# Mutating a minibinder against Chryseolinea hemoglobin

Target, hemoglobin from Chryseolinea: MKVNVFSRIPMENKHAYEILAEVVPHMKERPGMYFHPVNFNNLRLYMEGFITGLAWGPGEEGNREISRWLGKKVQRGSNVIWTAHVLALANDDEQKAWDLLFHYLEEFLKEKGNPPSKE

Starting binder: SLEEMMEALEELQRLLEELEEMMENGEDNEEVRKLYIILQGVVNALVYAIRRLERESGADDDAADFFEEEFNQ

Modelled complex:
């Protein structure tokens, strides 16, 4: 994932959880407004980038934090990023992985005190 | 750090334009497509973060309640 341009993303955004919680319902409802074509691989790539760009705090990457949380949540340690872990939990069924991605992301946010808005 | 975020956004938008040109010019491989989608996510997140920081810097009182769910993309 690493390119030199990403090293310029500021590492400070105290509103990261709130922003993610506000946007997730809209991505779930209208994914074609965010990425094209609409499929699981593009969803995971876009979401990984979005979370990276939120700059969750000094030295922390949001994708890494979610990956650690998911490993604990499903009681299976994993060395892969949480979006790939979700696909494995879905047995490579991309529609199931789509549903699980949003399910676990919403659960993560809820446990952090930032439940996504319902609209 | 608002200035830093805006500089990063400008550079990333320029990179997006370069990737679009590559895809239009037949350099349309899987790695270019992947990077393009990832970068769209990064850029959109920066836009949201900048908007939040701008609202915060414009208010010295407790403006958290004023951040009510405005979805501008």

Every structure and binding effect described here is a prediction, not a measurement.

## Candidate 1

Q: What do the binder mutations Gly41Glu and Val42Ala do?

A: Predicted affinity falls sharply, and no reliable pose emerges. Gly41, on the binder's second helix, lies close to target Tyr46, Gly49 and Phe50, where a charged side chain probably cannot fit. Shortening Val42 may also cost packing against target Gly49.

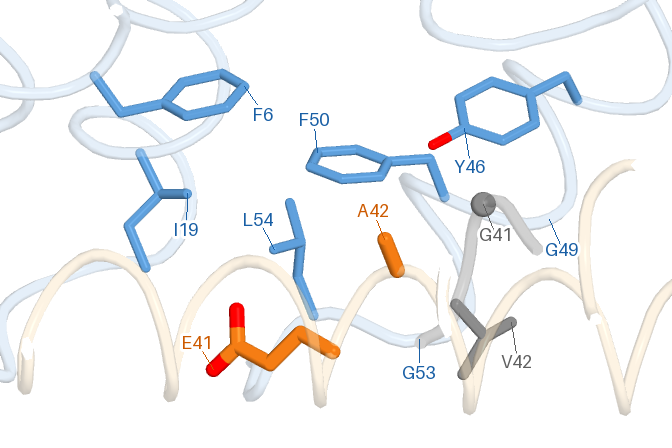
Gly41Glu and Val42Ala near target Tyr46, Gly49 and Phe50, with old side chains gray, new ones orange and target residues blue. Here and below, any dashes link polar atoms that lie close in one sampled model; a bond that most other predictions lack is treated as absent in the text.

## Candidate 2

Q: How does Gly41Met fare with Arg52Leu?

A: This candidate is expected to be a much weaker binder and cannot be placed with confidence. Leucine cannot form Arg52's salt bridges to target Glu18 and Glu22, and methionine may crowd the spot glycine occupies.

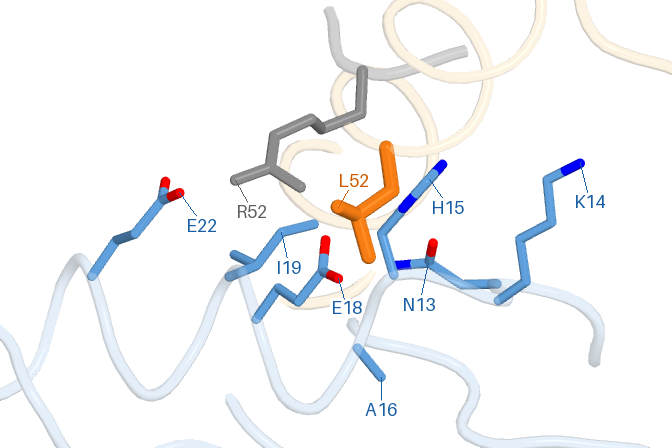
Arg52Leu, overlaid on the lead's pose, near target His15, Glu18 and Glu22.

## Candidate 3

Q: What follows from Asn44Ala and Ala45Gly?

A: Predicted affinity holds about steady, and the current lead stays. Binder position 44 loses its hydrogen bond to target Tyr46, and Gly45 only grazes the surface. The binder shifts, giving up Arg52's salt bridge to target Glu18. New contacts may compensate: Ala8 and Leu46 meet target Trp56, and Gly41 forms a backbone hydrogen bond with target Phe50.

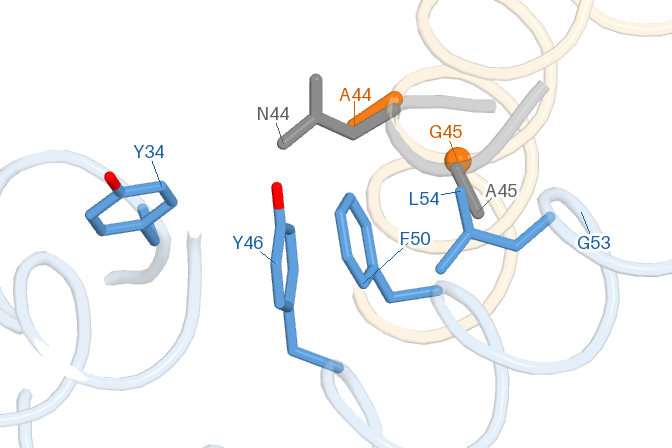
Asn44Ala and Ala45Gly beside target Tyr46, Phe50 and Leu54.

## Candidate 4

Q: What is the effect of Glu4Val with Ala45Asp?

A: The pair is predicted to be severely damaging, leaving no dependable pose. Binder Ala45 nestles against target Phe50, Gly53 and Leu54, where burying a carboxylate should be costly. Glu4, on the first helix, hardly reaches target Pro10 and seems the less likely cause.

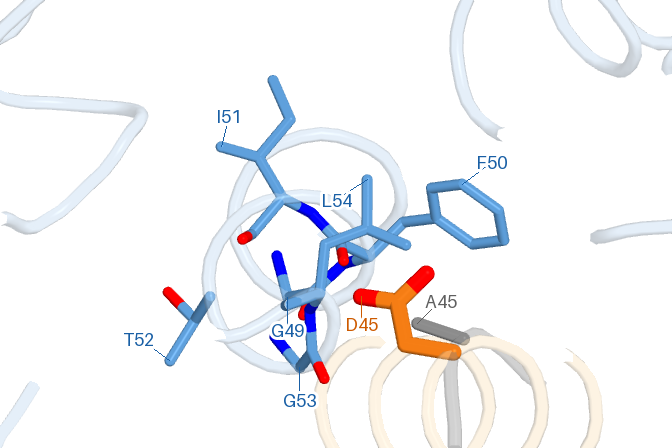
Ala45Asp, overlaid on the lead's pose, near target Phe50, Gly53 and Leu54.

## Candidate 5

Q: What happens with Gly41Met and Glu56Gln?

A: Predicted affinity decreases steeply, with no convincing placement. Glutamine cannot keep Glu56's salt bridge to target Lys14. Still, every replacement of binder Gly41 has fared this way, which suggests crowding there, although none is tested alone.

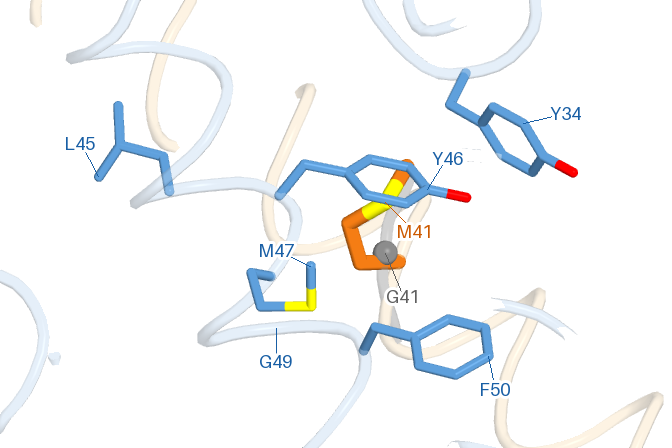
Gly41Met, overlaid on the lead's pose, near target Tyr46, Gly49 and Phe50.

## Candidate 6

Q: How do Leu12Val and Leu46Trp compare with the current lead?

A: Predicted affinity falls. Binder position 12 still rests on target Val5. Where Leu46 only skims target Gly53, tryptophan packs against it, hydrogen-bonds to its backbone and reaches target Ile9. These added contacts do not explain the decline.

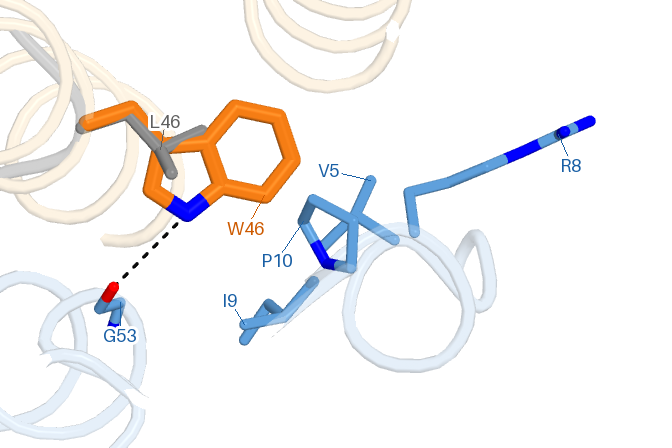
Leu46Trp beside target Ile9 and Gly53.

## Candidate 7

Q: What comes of Asn44Phe and Ala45Arg?

A: The modelled interface deteriorates badly, and no pose is trustworthy. Phenylalanine cannot supply Asn44's hydrogen bond to target Tyr46. Arginine is probably too long and too charged for alanine's place against target Phe50 and Leu54.

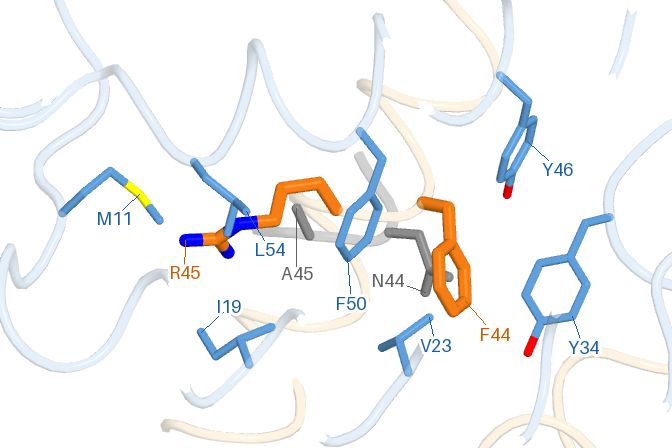
Asn44Phe and Ala45Arg near target Tyr46, Phe50 and Leu54.

## Candidate 8

Q: What do Val42Ile and Leu46Thr change?

A: The result is expected to be a weaker binder. The pose moves, and binder position 42 still touches target Gly49 but loses its backbone hydrogen bond there, perhaps because isoleucine needs more room. Thr46, like leucine, makes little contact with target Gly53.

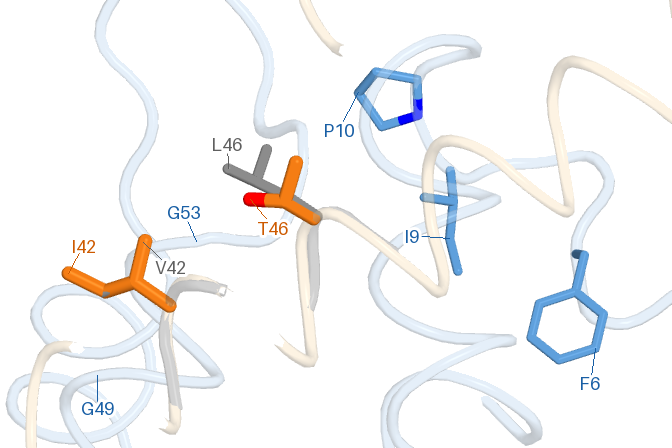
Val42Ile and Leu46Thr near target Gly49 and Gly53.

## Candidate 9

Q: How does Leu12Asn fare with Ile38Tyr?

A: Predicted affinity rises, and this becomes the current lead. On the first helix, Asn12 trades packing against target Val5 for a hydrogen bond to target Ser7. On the second, Tyr38 leaves target Leu45 to lie over Glu48 and Gly49 and hydrogen-bond to Thr52. A ring with a polar tip plausibly suits that partly polar surface, but either mutation could drive the gain.

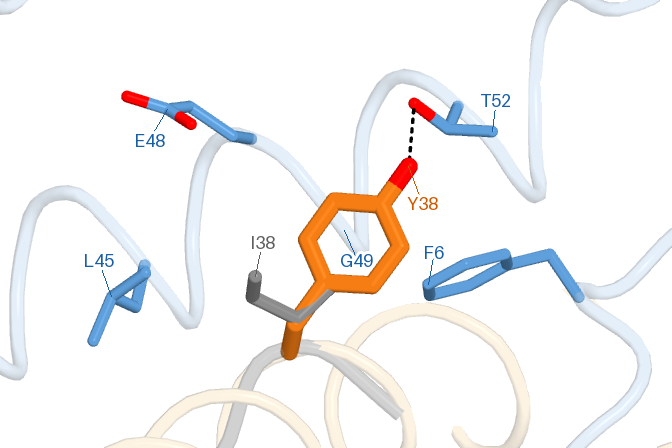
Ile38Tyr beside target Leu45, Glu48, Gly49 and Thr52.

## Candidate 10

Q: What follows from Leu15Pro and Leu53Phe?

A: Together they are predicted to be damaging. Binder Leu15 and Leu53 lightly brush target Ser7 and His15, respectively, and neither replacement holds a lasting contact. Proline, lacking a backbone hydrogen-bond donor, may also disturb the middle of the first helix.

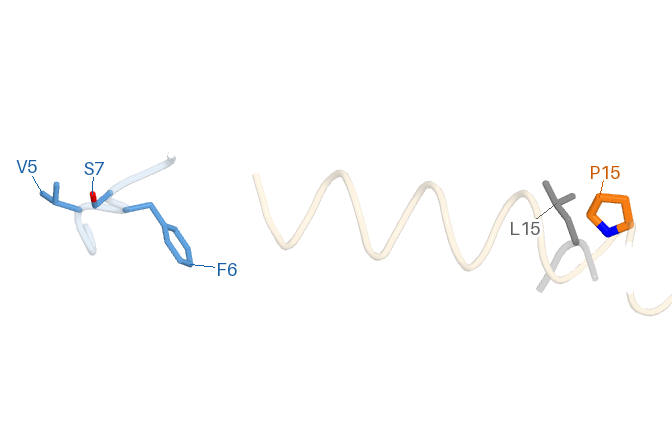
Leu15Pro near target Val5, Phe6 and Ser7.

## Candidate 11

Q: What is the effect of Ala8Asn with Leu46Ile?

A: Predicted affinity decreases. Binder position 8 loses its faint contact with target Arg8, while Ile46 settles against target Gly53 and the pose changes. These small contact differences offer no clear cause.

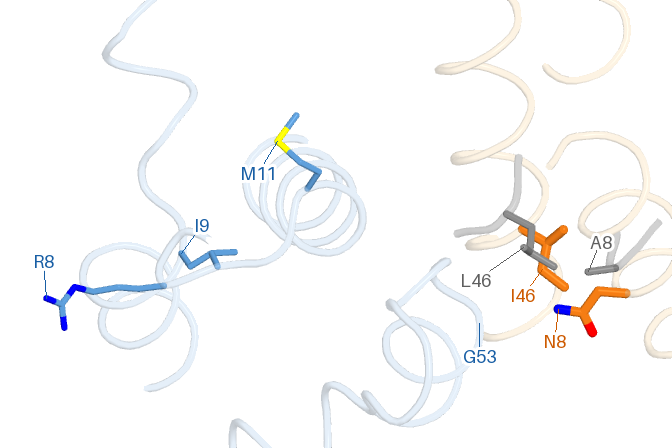
Ala8Asn and Leu46Ile near target Arg8, Ile9 and Gly53.

## Candidate 12

Q: What happens with Ala45Gly and Tyr48Leu?

A: The modelled interface improves, and both mutations join the current lead. Gly45 gives up most of alanine's packing, while Leu48 keeps target Ile19 and Phe50 but loses Val23. The binder repositions, bringing Ala8 onto target Trp56 and Val42 onto target Thr52 and Trp56. Tyr38 loses its hydrogen bond to target Thr52, and binder Arg52 and Glu56 lose contacts with target His15. The smaller side chains may allow a better overall fit, though Gly45 brings no net gain in candidate 3.

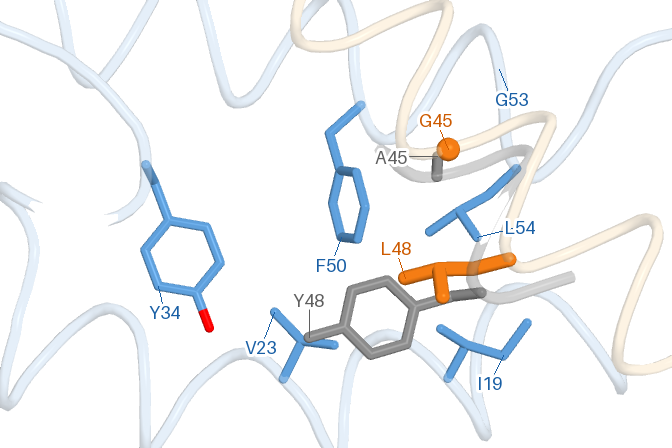
Ala45Gly and Tyr48Leu near target Ile19, Val23, Phe50 and Leu54.

## Candidate 13

Q: What do Ile37Tyr and Ile38's successor mutation, Tyr38Ser, do?

A: Predicted affinity falls by a wide margin. Binder Ile37 sits against target Asn42, Leu45 and Tyr46; tyrosine gains a hydrogen bond to the backbone of target His36 but leaves Tyr46. Ser38 loses the ring's packing on target Glu48 and Gly49. The lost packing probably outweighs the new bond.

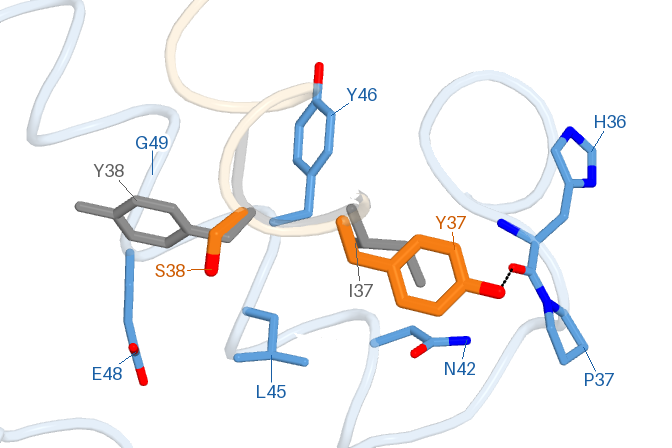
Ile37Tyr and Tyr38Ser near target His36, Tyr46 and Glu48.

## Candidate 14

Q: How does Glu4Lys fare with Ala8Pro?

A: The pair is predicted to be tolerated, without displacing the current lead. Lys4 rests on target Pro58, which glutamate scarcely reaches, and Pro8 keeps alanine's contact with target Trp56. Proline may do little harm this early in the helix.

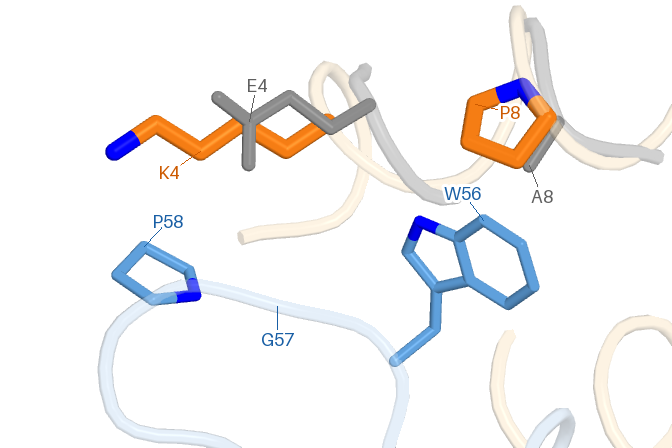
Glu4Lys and Ala8Pro beside target Trp56 and Pro58.

## Candidate 15

Q: What comes of Ile37Lys and Leu53Ala?

A: The modelled interface deteriorates. Lys37 hydrogen-bonds to the backbone of target His36 but loses target Tyr46, and Ala53 loses leucine's packing against target His15. Binder Tyr38 and Glu56 regain hydrogen bonds to target Thr52 and His15, respectively, yet polar gains again seem unable to repay lost packing.

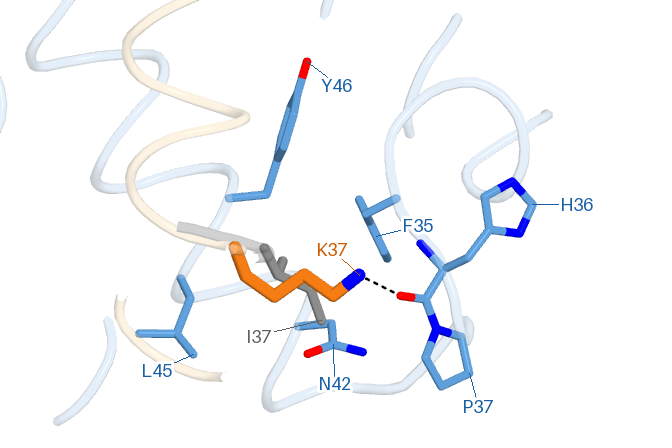
Ile37Lys near target His36, Asn42, Leu45 and Tyr46.

## Candidate 16

Q: What do Glu4Asn and Ala49Arg change?

A: Predicted affinity is essentially unchanged, so neither is kept. Asn4 stays peripheral. Arg49 retains alanine's contact with target Leu54 and hydrogen-bonds to its backbone, also reaching target His15 and Ile19 and forming a salt bridge with target Glu60. Binder Leu53, however, loses target His15. That loss, or the cost of immobilizing arginine, may cancel the gains.

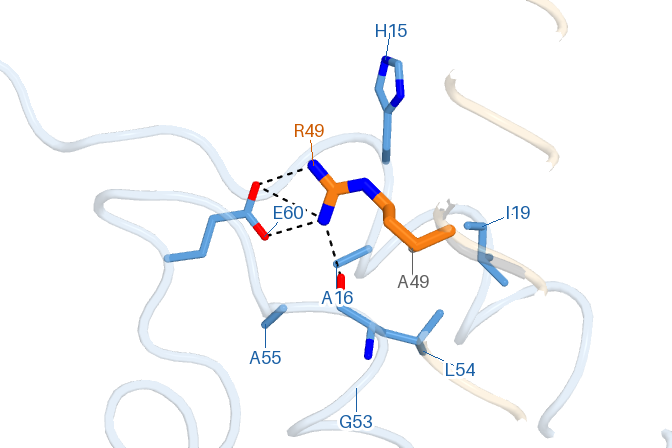
Ala49Arg near target His15, Ile19, Leu54 and Glu60.

## Candidate 17

Q: How do Glu4Gln and Leu53Asn compare with the current lead?

A: This is expected to be a weaker binder. Gln4 remains at the fringe near target Trp56, while Asn53 largely loses leucine's contact with target His15. Since binder position 4 accepts lysine and asparagine in other pairs, Leu53Asn is the likelier cause.

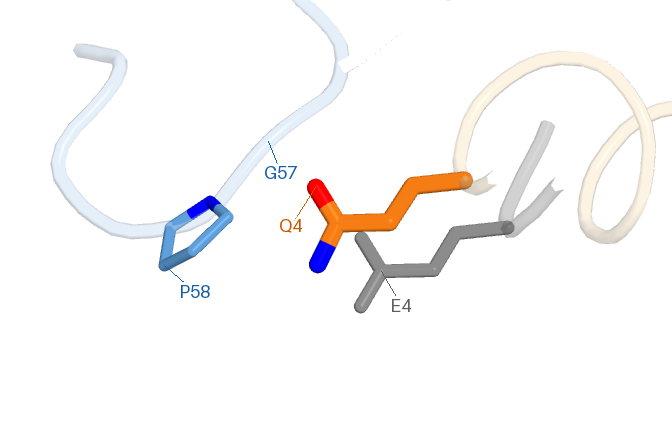
Glu4Gln near target Gly57 and Pro58.

## Candidate 18

Q: What follows from Asn44Val and Leu48Trp?

A: Predicted affinity stays about level, and the current lead stands. Val44 keeps target Phe50 but loses the hydrogen bond to target Tyr46. Trp48 adds contact with target Val23, and binder Tyr38 regains its bond to target Thr52, possibly balancing the loss.

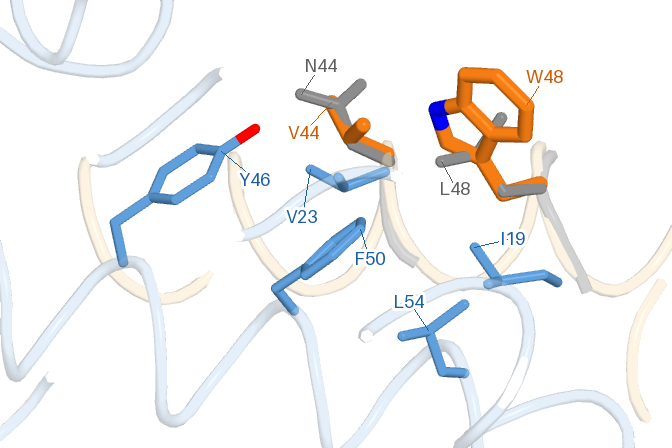
Asn44Val and Leu48Trp near target Ile19, Val23, Tyr46 and Phe50.

## What this target wants from a binder

The best design overall is candidate 12, which carries Leu12Asn, Ile38Tyr, Ala45Gly and Tyr48Leu. It has a confidently modelled interface and higher predicted affinity than the start.

Final binder: SLEEMMEALEENQRLLEELEEMMENGEDNEEVRKLYIYLQGVVNGLVLAIRRLERESGADDDAADFFEEEFNQ

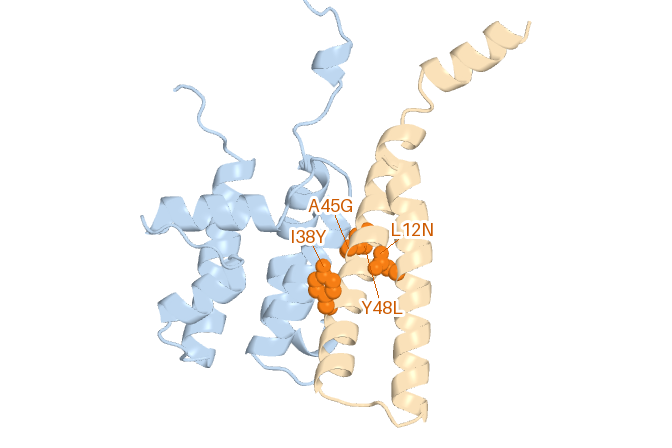
The final complex, with the target pale blue, the binder pale orange and the mutated side chains as orange spheres.

The predictions favor a second helix lying close against target Gly49, Phe50 and Gly53, with glycine at binder position 41, valine at 42, and glycine or alanine at 45. Around this center they favor packing from binder Ile37 on target Leu45 and Tyr46, binder Tyr38 on target Glu48 and Gly49, and binder Leu53 on target His15. Binder position 48 suits leucine or an aromatic ring against target Ile19 and Phe50, while binder Met5, Ala8, Val42 and Leu46 gather around target Trp56. The best design also keeps the positive Arg52 opposite target Glu18 and Glu22. Binder positions 4, 44 and 49 appear more permissive.

The predictions disfavor bulk or charge at binder positions 41 and 45, the tested replacements of Leu46 and Leu53, and trading packing at 37 and 38 for polar contacts. Because the mutations come in pairs, each single-position preference remains an inference.